A binder for this site on a DUF3168 domain-containing protein from Bacillaceae has to satisfy several kinds of chemistry at once. The surface offers a helix bearing both aromatic and polar side chains, a strand with backbone groups available for hydrogen bonding, and a loop that mixes charged residues with greasy ones. The task is to cover the nonpolar parts while leaving the polar groups with suitable partners.

The target's sequence is: MMNLLKYLFTLLSQAQKPVYFEQAPEKDSITLAPPKFPYIVFKLPDSLNVENDRQDYSLIIDIWDNRTDTTALENLTSQVDKLLYRLRVTDMNQFLMFERENRLMIPDEDTSIKRRQLQYTVKQYER

The starting design, a 65-residue minibinder, is: DSEELEGAEVIFDELKDRWFFIVDAEGLTQANPEYTFKTKKKAIKAAKIAVKNAKKIVEEMRANQ

Co-folded model of the target and the binder:
């Protein structure tokens, strides 16, 4: 049976950047250094049981960078979106459908910090 | 293919033909795909170190509140 959190880590890791759940720590536990920009943070803040065998999750993905030229950040954001855009996943026990809801540029108080946000609904059907 | 450990899970990435791991300890959950391993044993060893690091990081964070 597929665990959604594990699946998302595996999928987002294809972008070849650090991936954190909920928040980036002050130190990465693998490197013992601050998270290396650019990095990806994803959240599953809400879930809704729509039917007996269907669960809908909100998936929020933030992509952080600190470079003045945001070309690489935009390209990384598009790369991540491409991994998830209209994605359909089937295994023996479930079916997942990803629907892109939004793509945002979110300003930060620290103008050297750049943030892009992708929002999806993940529809999980149990079989 | 995967293996569950205390505070981590080791996972085979079929696209890269290499192992990596997810740390999930003390409320810190992360992966870093630049750190991959040819063998499951090497990934397990590195994952145990990362879990120890995660516990220490969280302890330091709590002490500095």
């Amino acid at each position: 049976m597929m665990n959604l959190l594990k699946y998302l880590f595996t999928l987002l890791s294809q972008a070849q950047k650090p991936v954190y759940f909920e928040q980036a720590p002050e130190k990465d536990s693998i490197t013992l250094a601050p998270p290396k920009f650019p990095y990806i943070v994803f959240k599953l803040p809400d879930s809704l049981n729509v039917e007996n065998d269907r669960q809908d999750y909100s998936l929020i993905i933030d992509i952080w960078d600190n470079r003045t030229d945001t070309t690489a950040l935009e390209n990384l954001t598009s790369q991540v979106d491409k991994l998830l855009y209209r994605l359909r996943v089937t295994d023996m026990n479930q079916f997942l459908m990803f629907e892109r809801e939004n793509r945002l540029m979110i300003p930060d108080e620290d103008t050297s910090i750049k943030r892009r946000q992708l929002q999806y609904t993940v529809k999980q059907y149990e079989r | 293919d995967s293996e569950e450990l205390e505070g981590a899970e080791v996972i085979f990435d079929e696209l890269k033909d290499r192992w990596f791991f997810i740390v999930d300890a003390e409320g810190l959950t992360q992966a870093n795909p630049e750190y991959t391993f040819k063998t499951k044993k090497k990934a397990i060893k590195a994952a145990k170190i990362a879990v120890k690091n995660a516990k220490k990081i969280v302890e330091e964070m709590r002490a500095n509140q």

All structures and binding effects described here are predictions, and none has been measured.

At the outset, the binder's fourth strand pairs with the target's strand through backbone hydrogen bonds, binder T29 to target F21 and binder A31 to target V19. Its second and third strands reach the target's helix, while its own helix lies against the target's loop around K27 to L32. Each round makes one swap in the binder and compares the result with the working design, the best version so far.

Round 1 tries I57K, which is computed to be strongly unfavorable. From the binder's helix, I57 rests against target K27 and S29, whereas the lysine only grazes target E26. The salt bridge from binder E60 to target K27 disappears, as does the packing of binder Q30 on target D28. A branched hydrocarbon probably makes a better support for this loop than a flexible chain that brings a positive charge near the target's own lysine.

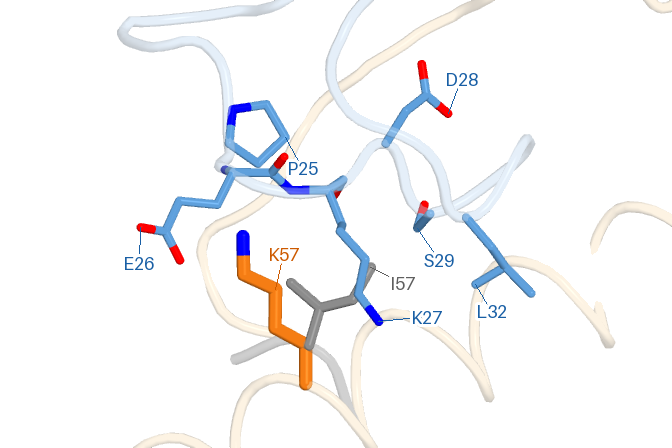
The I57K swap near target E26, K27 and S29, with the old side chain in gray, the new one in orange and target residues in blue. Only one of the repeated predictions is pictured each time, with dashes for its possible hydrogen bonds; only those that persist from model to model count as bonds in the text.

In round 2, L15Y leaves predicted binding about the same. The leucine, in a binder loop, touches target Q14, and the tyrosine finds no lasting partner. That contact seems to contribute little, since losing it has no clear cost. With no gain either, the working design keeps its leucine.

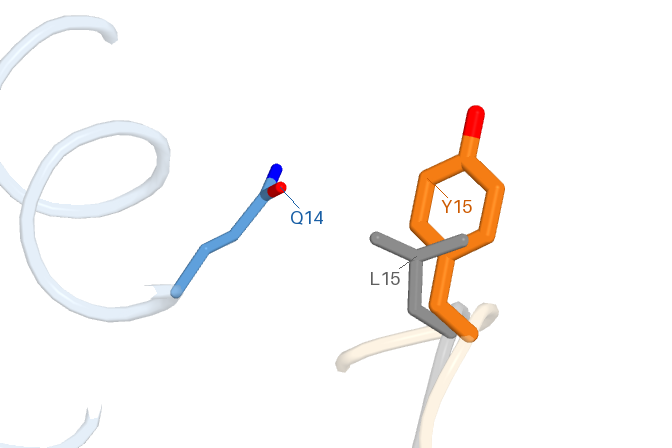
The L15Y swap beside target Q14.

Round 3 brings A50Y, and the variant is expected to be a much weaker binder. A50 sits on the binder's helix and meets target I30 with just a methyl group. With tyrosine there, the complex cannot be modelled reliably, so there are no new contacts to read. A likely explanation is that the ring needs more room than this spot provides.

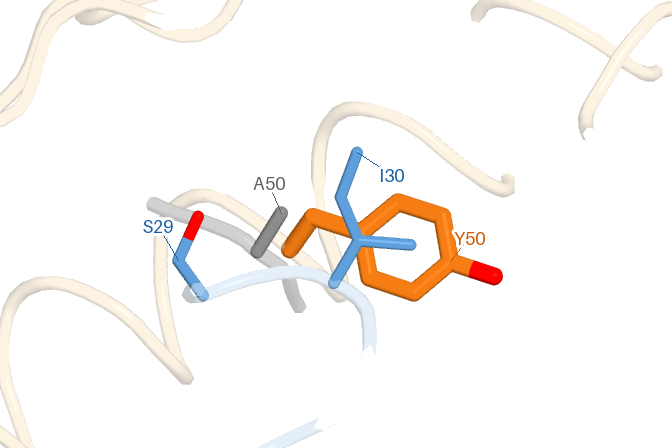
The A50Y swap with target S29 and I30.

Q30N, in round 4, is computed to be highly unfavorable. Binder Q30, on the fourth strand, lies against target Y20, D28 and S29, and hydrogen-bonds to D28 and to both the side chain and backbone of S29. Asparagine has the same amide on a chain one carbon shorter, yet it yields no dependable binding arrangement. Presumably the amide needs glutamine's full reach to meet those partners.

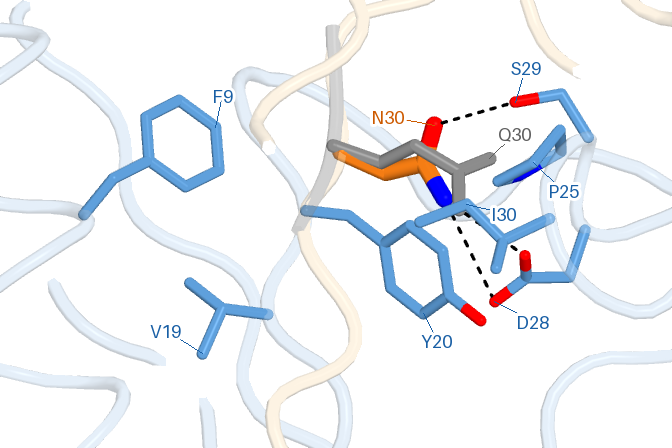
The Q30N swap among target Y20, D28 and S29.

Round 5 tests A31R, which is also expected to bind far more weakly. Binder A31 tucks against target F9 while its backbone pairs with target V19. The arginine variant has no trustworthy placement on the target. A long, charged side chain may simply not fit where two strands close up beside an aromatic ring.

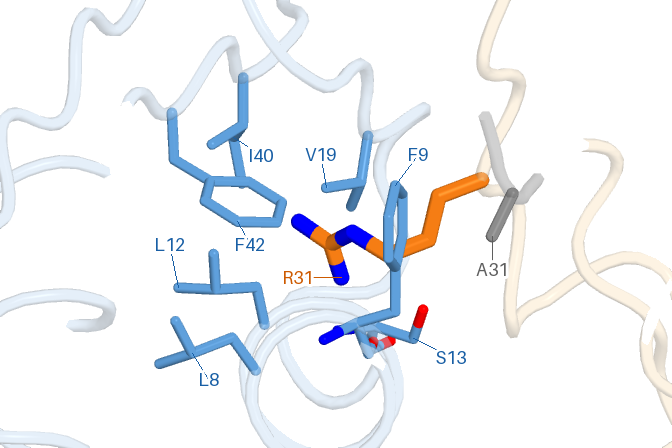
The A31R swap, with the variant laid onto the earlier design's pose, near target F9, L12, S13 and V19.

For round 6 the swap is F21S, and it is computed to be unfavorable. On the binder's third strand, F21 lays its ring against target I30, which the serine hardly reaches. Binder N32 picks up contact with I30, but binder L15 and L28 lose their contacts with target Q14 and P25. A small polar group appears to be a poor substitute for a broad nonpolar face against isoleucine.

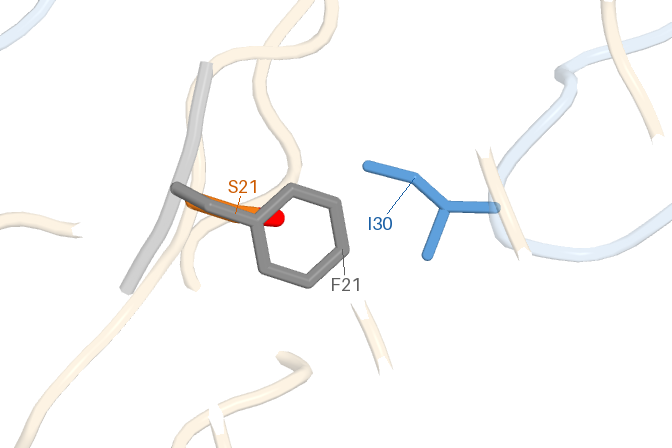
The F21S swap next to target I30.

Round 7 introduces Q30E, giving what is expected to be a weaker binder. Glutamate matches glutamine in length, and it keeps the packing on target Y20, D28 and S29 and the hydrogen bonds to S29. Binder N32 also gains contact with target I30. However, the hydrogen bond to target D28 gives way to two negative charges close together. The likely lesson is that matching shape is not enough when a hydrogen-bond donor is replaced by a group that repels its former partner.

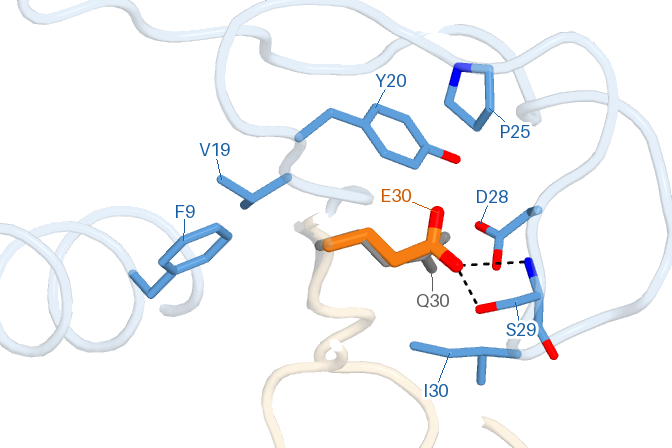
The Q30E swap with target Y20, D28 and S29.

In round 8, T29K is computed to be favorable. Like the threonine before it, the lysine on the binder's fourth strand packs against target F9 and F21 and keeps the backbone hydrogen bond to F21. The partners are unchanged, so they do not explain the gain. Lysine's long hydrocarbon stem may cover the two rings more fully while leaving its charge in water. K29 joins the working design.

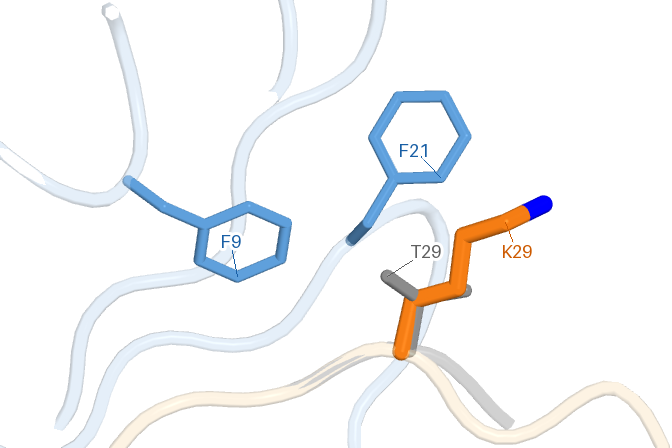
The T29K swap against target F9 and F21.

Round 9 repeats Q30E, now with K29 in place, and the swap is again computed to be unfavorable. The glutamate still hydrogen-bonds to target S29 and still sits near the like charge of D28, but this time it packs only on target Y20. Binder N32 trades contact with target P18 for I30. A penalty on both backgrounds supports the idea that the charge itself is the trouble.

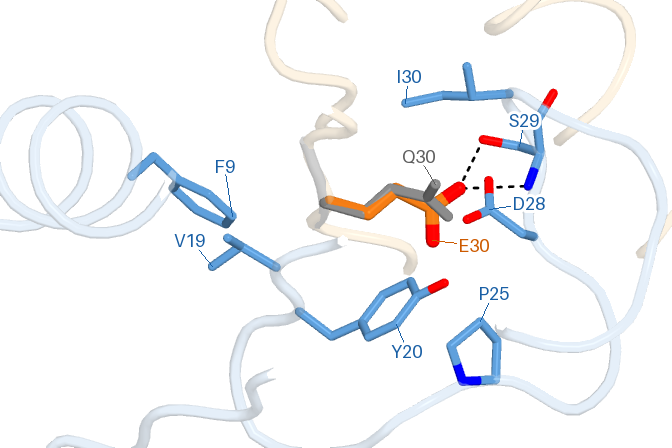
The Q30E swap in the K29 design, with target Y20, D28 and S29.

With N64K, round 10 produces what is expected to be a stronger binder. N64, near the end of the binder's helix, has no persistent contact with the target. Lysine is longer and positively charged, and it forms a salt bridge with target E26. The gain plausibly comes from adding this charge pair at a position that had no contact to give up. The working design now carries K29 and K64.

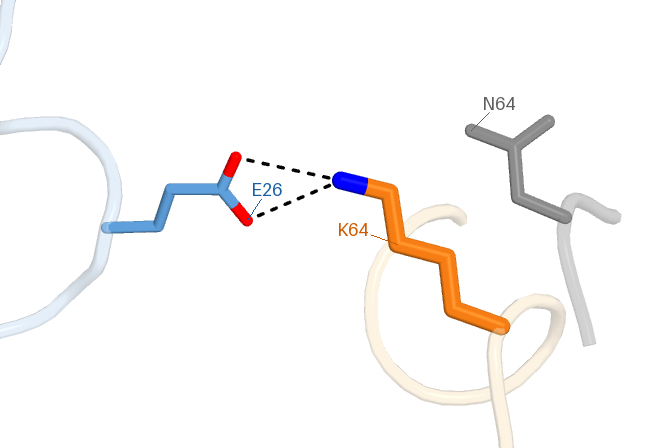
The N64K swap beside target E26.

Round 11 tries A50L, which is computed to be very unfavorable. Leucine might seem a natural partner for target I30, but the alanine's close contact is replaced by a complex that cannot be modelled with confidence. Since an aliphatic and an aromatic replacement fare alike, size is the probable obstacle.

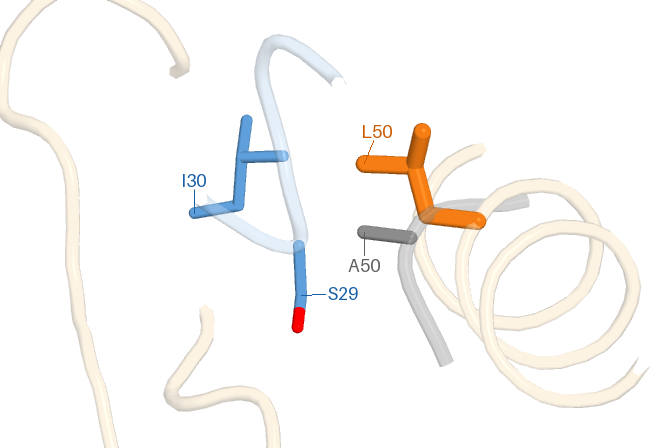
The A50L swap with target S29 and I30.

L28R follows in round 12 and is expected to make a weaker binder. On the binder's fourth strand, L28 sits against the ring of target P25, while arginine only brushes P25, K27 and S29. Binder V23 gains contact with target I30, but binder F20 loses target T10 and the K64 salt bridge to target E26 breaks. Proline's nonpolar ring likely suits a compact hydrocarbon better, and the nearby target K27 may also disfavor another positive charge.

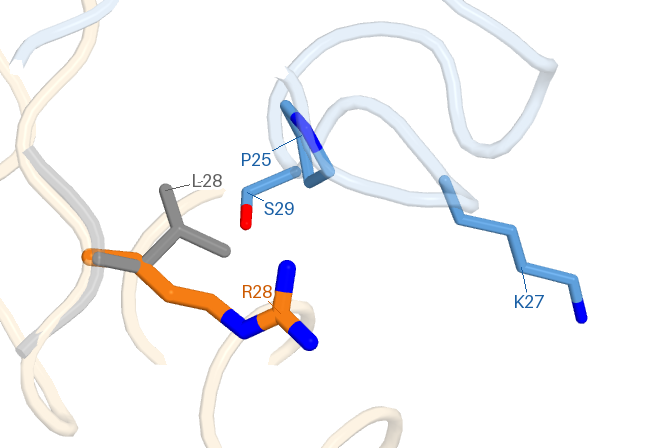
The L28R swap near target P25, K27 and S29.

Round 13 makes the swap F20W, which is computed to be favorable. In the working design, F20 on the third strand lies against T10 and S13 of the target's helix, and tryptophan meets the same residues. No new partner accounts for the improvement, though the larger ring may cover more of the surface over these small side chains. W20 is carried forward with K29 and K64.

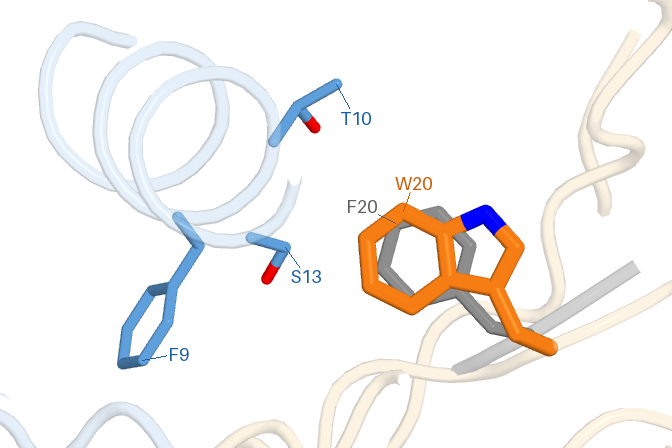
The F20W swap with target F9, T10 and S13.

In round 14, Q30F is expected to give a far weaker binder. The ring packs on target Y20, D28 and S29, as glutamine does, and reaches I30 as well, but it cannot make the amide's hydrogen bonds. Binder A50 gains a backbone hydrogen bond to target S29, while binder N32 loses the hydrogen bond it has by now formed with target D28, and K64 loses its salt bridge to target E26. Taken with asparagine and glutamate, this suggests that the position needs length, neutrality and hydrogen bonding together.

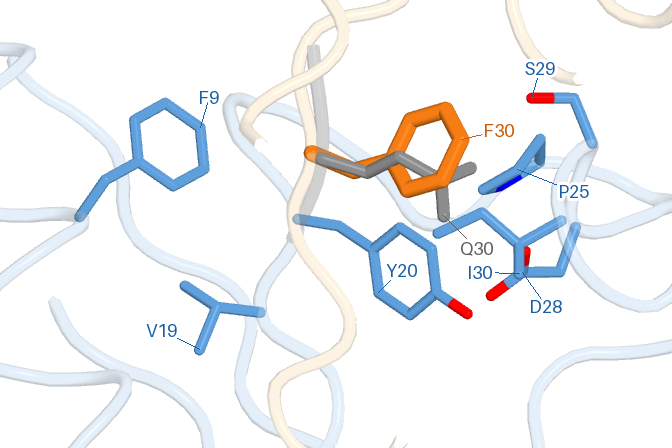
The Q30F swap among target Y20, D28, S29 and I30.

Round 15 tests S2W, and the computed effect is essentially neutral. S2, on the binder's first strand, only skims target K6, and the tryptophan makes no consistent contact at all. A large ring apparently offers nothing without a surface to lie on, and the working design retains serine.

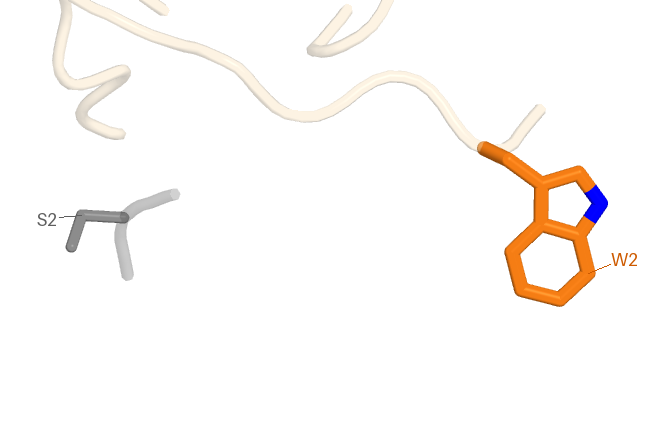
The S2W swap, with the old binder laid onto the new pose and no target residue close enough to be drawn.

P33D, in round 16, is computed to be sharply unfavorable. From the loop after the binder's fourth strand, P33 nestles against target S13, Q16 and K17, but aspartate keeps only S13 and forms no salt bridge with K17. The hydrogen bonds from binder K16 to target Q16 and from binder N32 to target D28 are lost, although binder I57 gains contact with target L32. Proline probably both fills this corner and holds the loop in a shape that positions other residues.

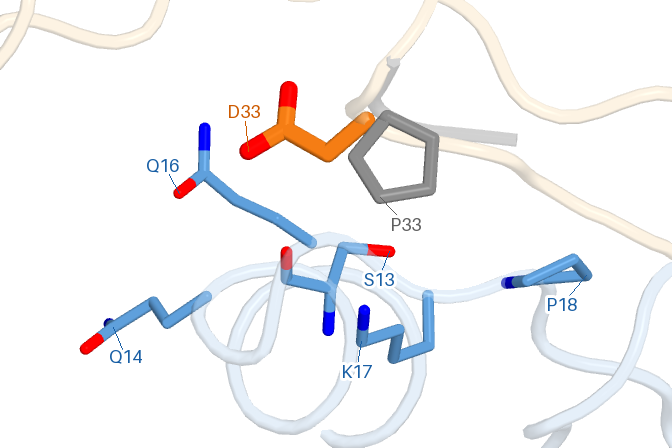
The P33D swap with target S13, Q16 and K17.

Round 17 tries F21Y, and the result is expected to be a much weaker binder. The tyrosine still packs on target I30, and binder V23 gains contact there too, but binder L28 loses target P25 and binder N32 loses its hydrogen bond to target D28. These changes do not clearly explain why one added hydroxyl costs more than shrinking the ring to serine did. The hydroxyl may crowd its neighbors or be buried without a partner.

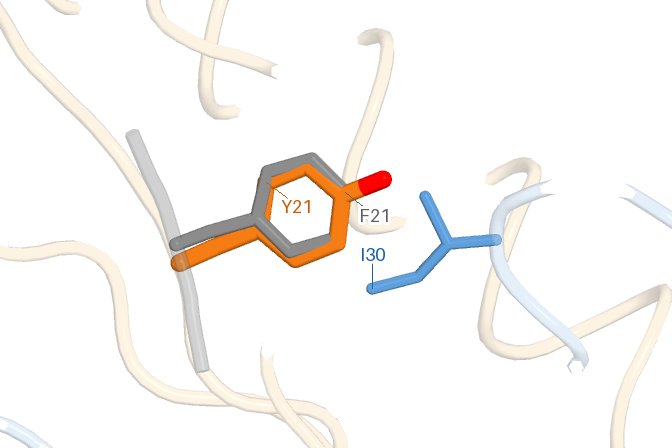
The F21Y swap next to target I30.

The best design overall combines T29K, N64K and F20W, and it is expected to be a far stronger binder than the starting design. Its interface is modelled with confidence, and in it K29 touches target L5 as well as F9 and F21.

Its sequence is: DSEELEGAEVIFDELKDRWWFIVDAEGLKQANPEYTFKTKKKAIKAAKIAVKNAKKIVEEMRAKQ

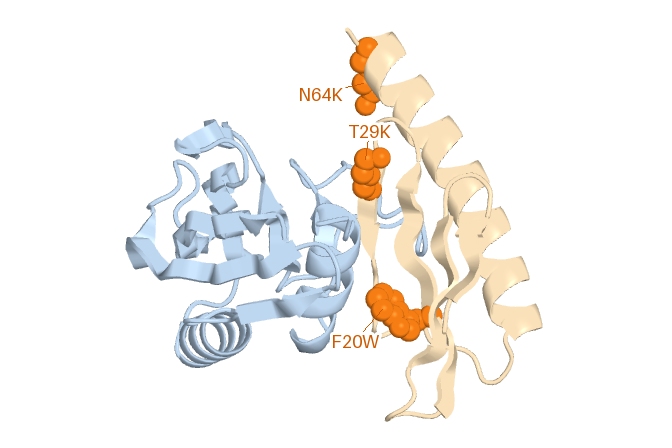
The whole final complex, with the target in pale blue, the binder in pale orange and the side chains that differ from the start as orange spheres.

For this target, the predictions favor a binder strand that pairs with target V19 and F21 and carries well-matched side chains: lysine at binder position 29 over the aromatic rings, glutamine at 30 to hydrogen-bond with target D28 and S29, and a small alanine at 31 against target F9. Proline at 33 suits the corner by target S13, Q16 and K17. Against the target's loop, they favor nonpolar binder residues, with leucine at 28 on P25, phenylalanine at 21 and alanine at 50 on I30, and isoleucine at 57 on K27 and S29. Tryptophan at binder position 20 suits the target's helix, and lysine at 64 supplies a partner for target E26.

The predictions argue against bulk at binder positions 31 and 50, a shorter, acidic or aromatic residue at 30, and serine or tyrosine at 21. They also disfavor trading the nonpolar contacts at 28, 33 and 57 for charged side chains. Aromatic rings at the binder's outlying positions 2 and 15 bring no computed benefit.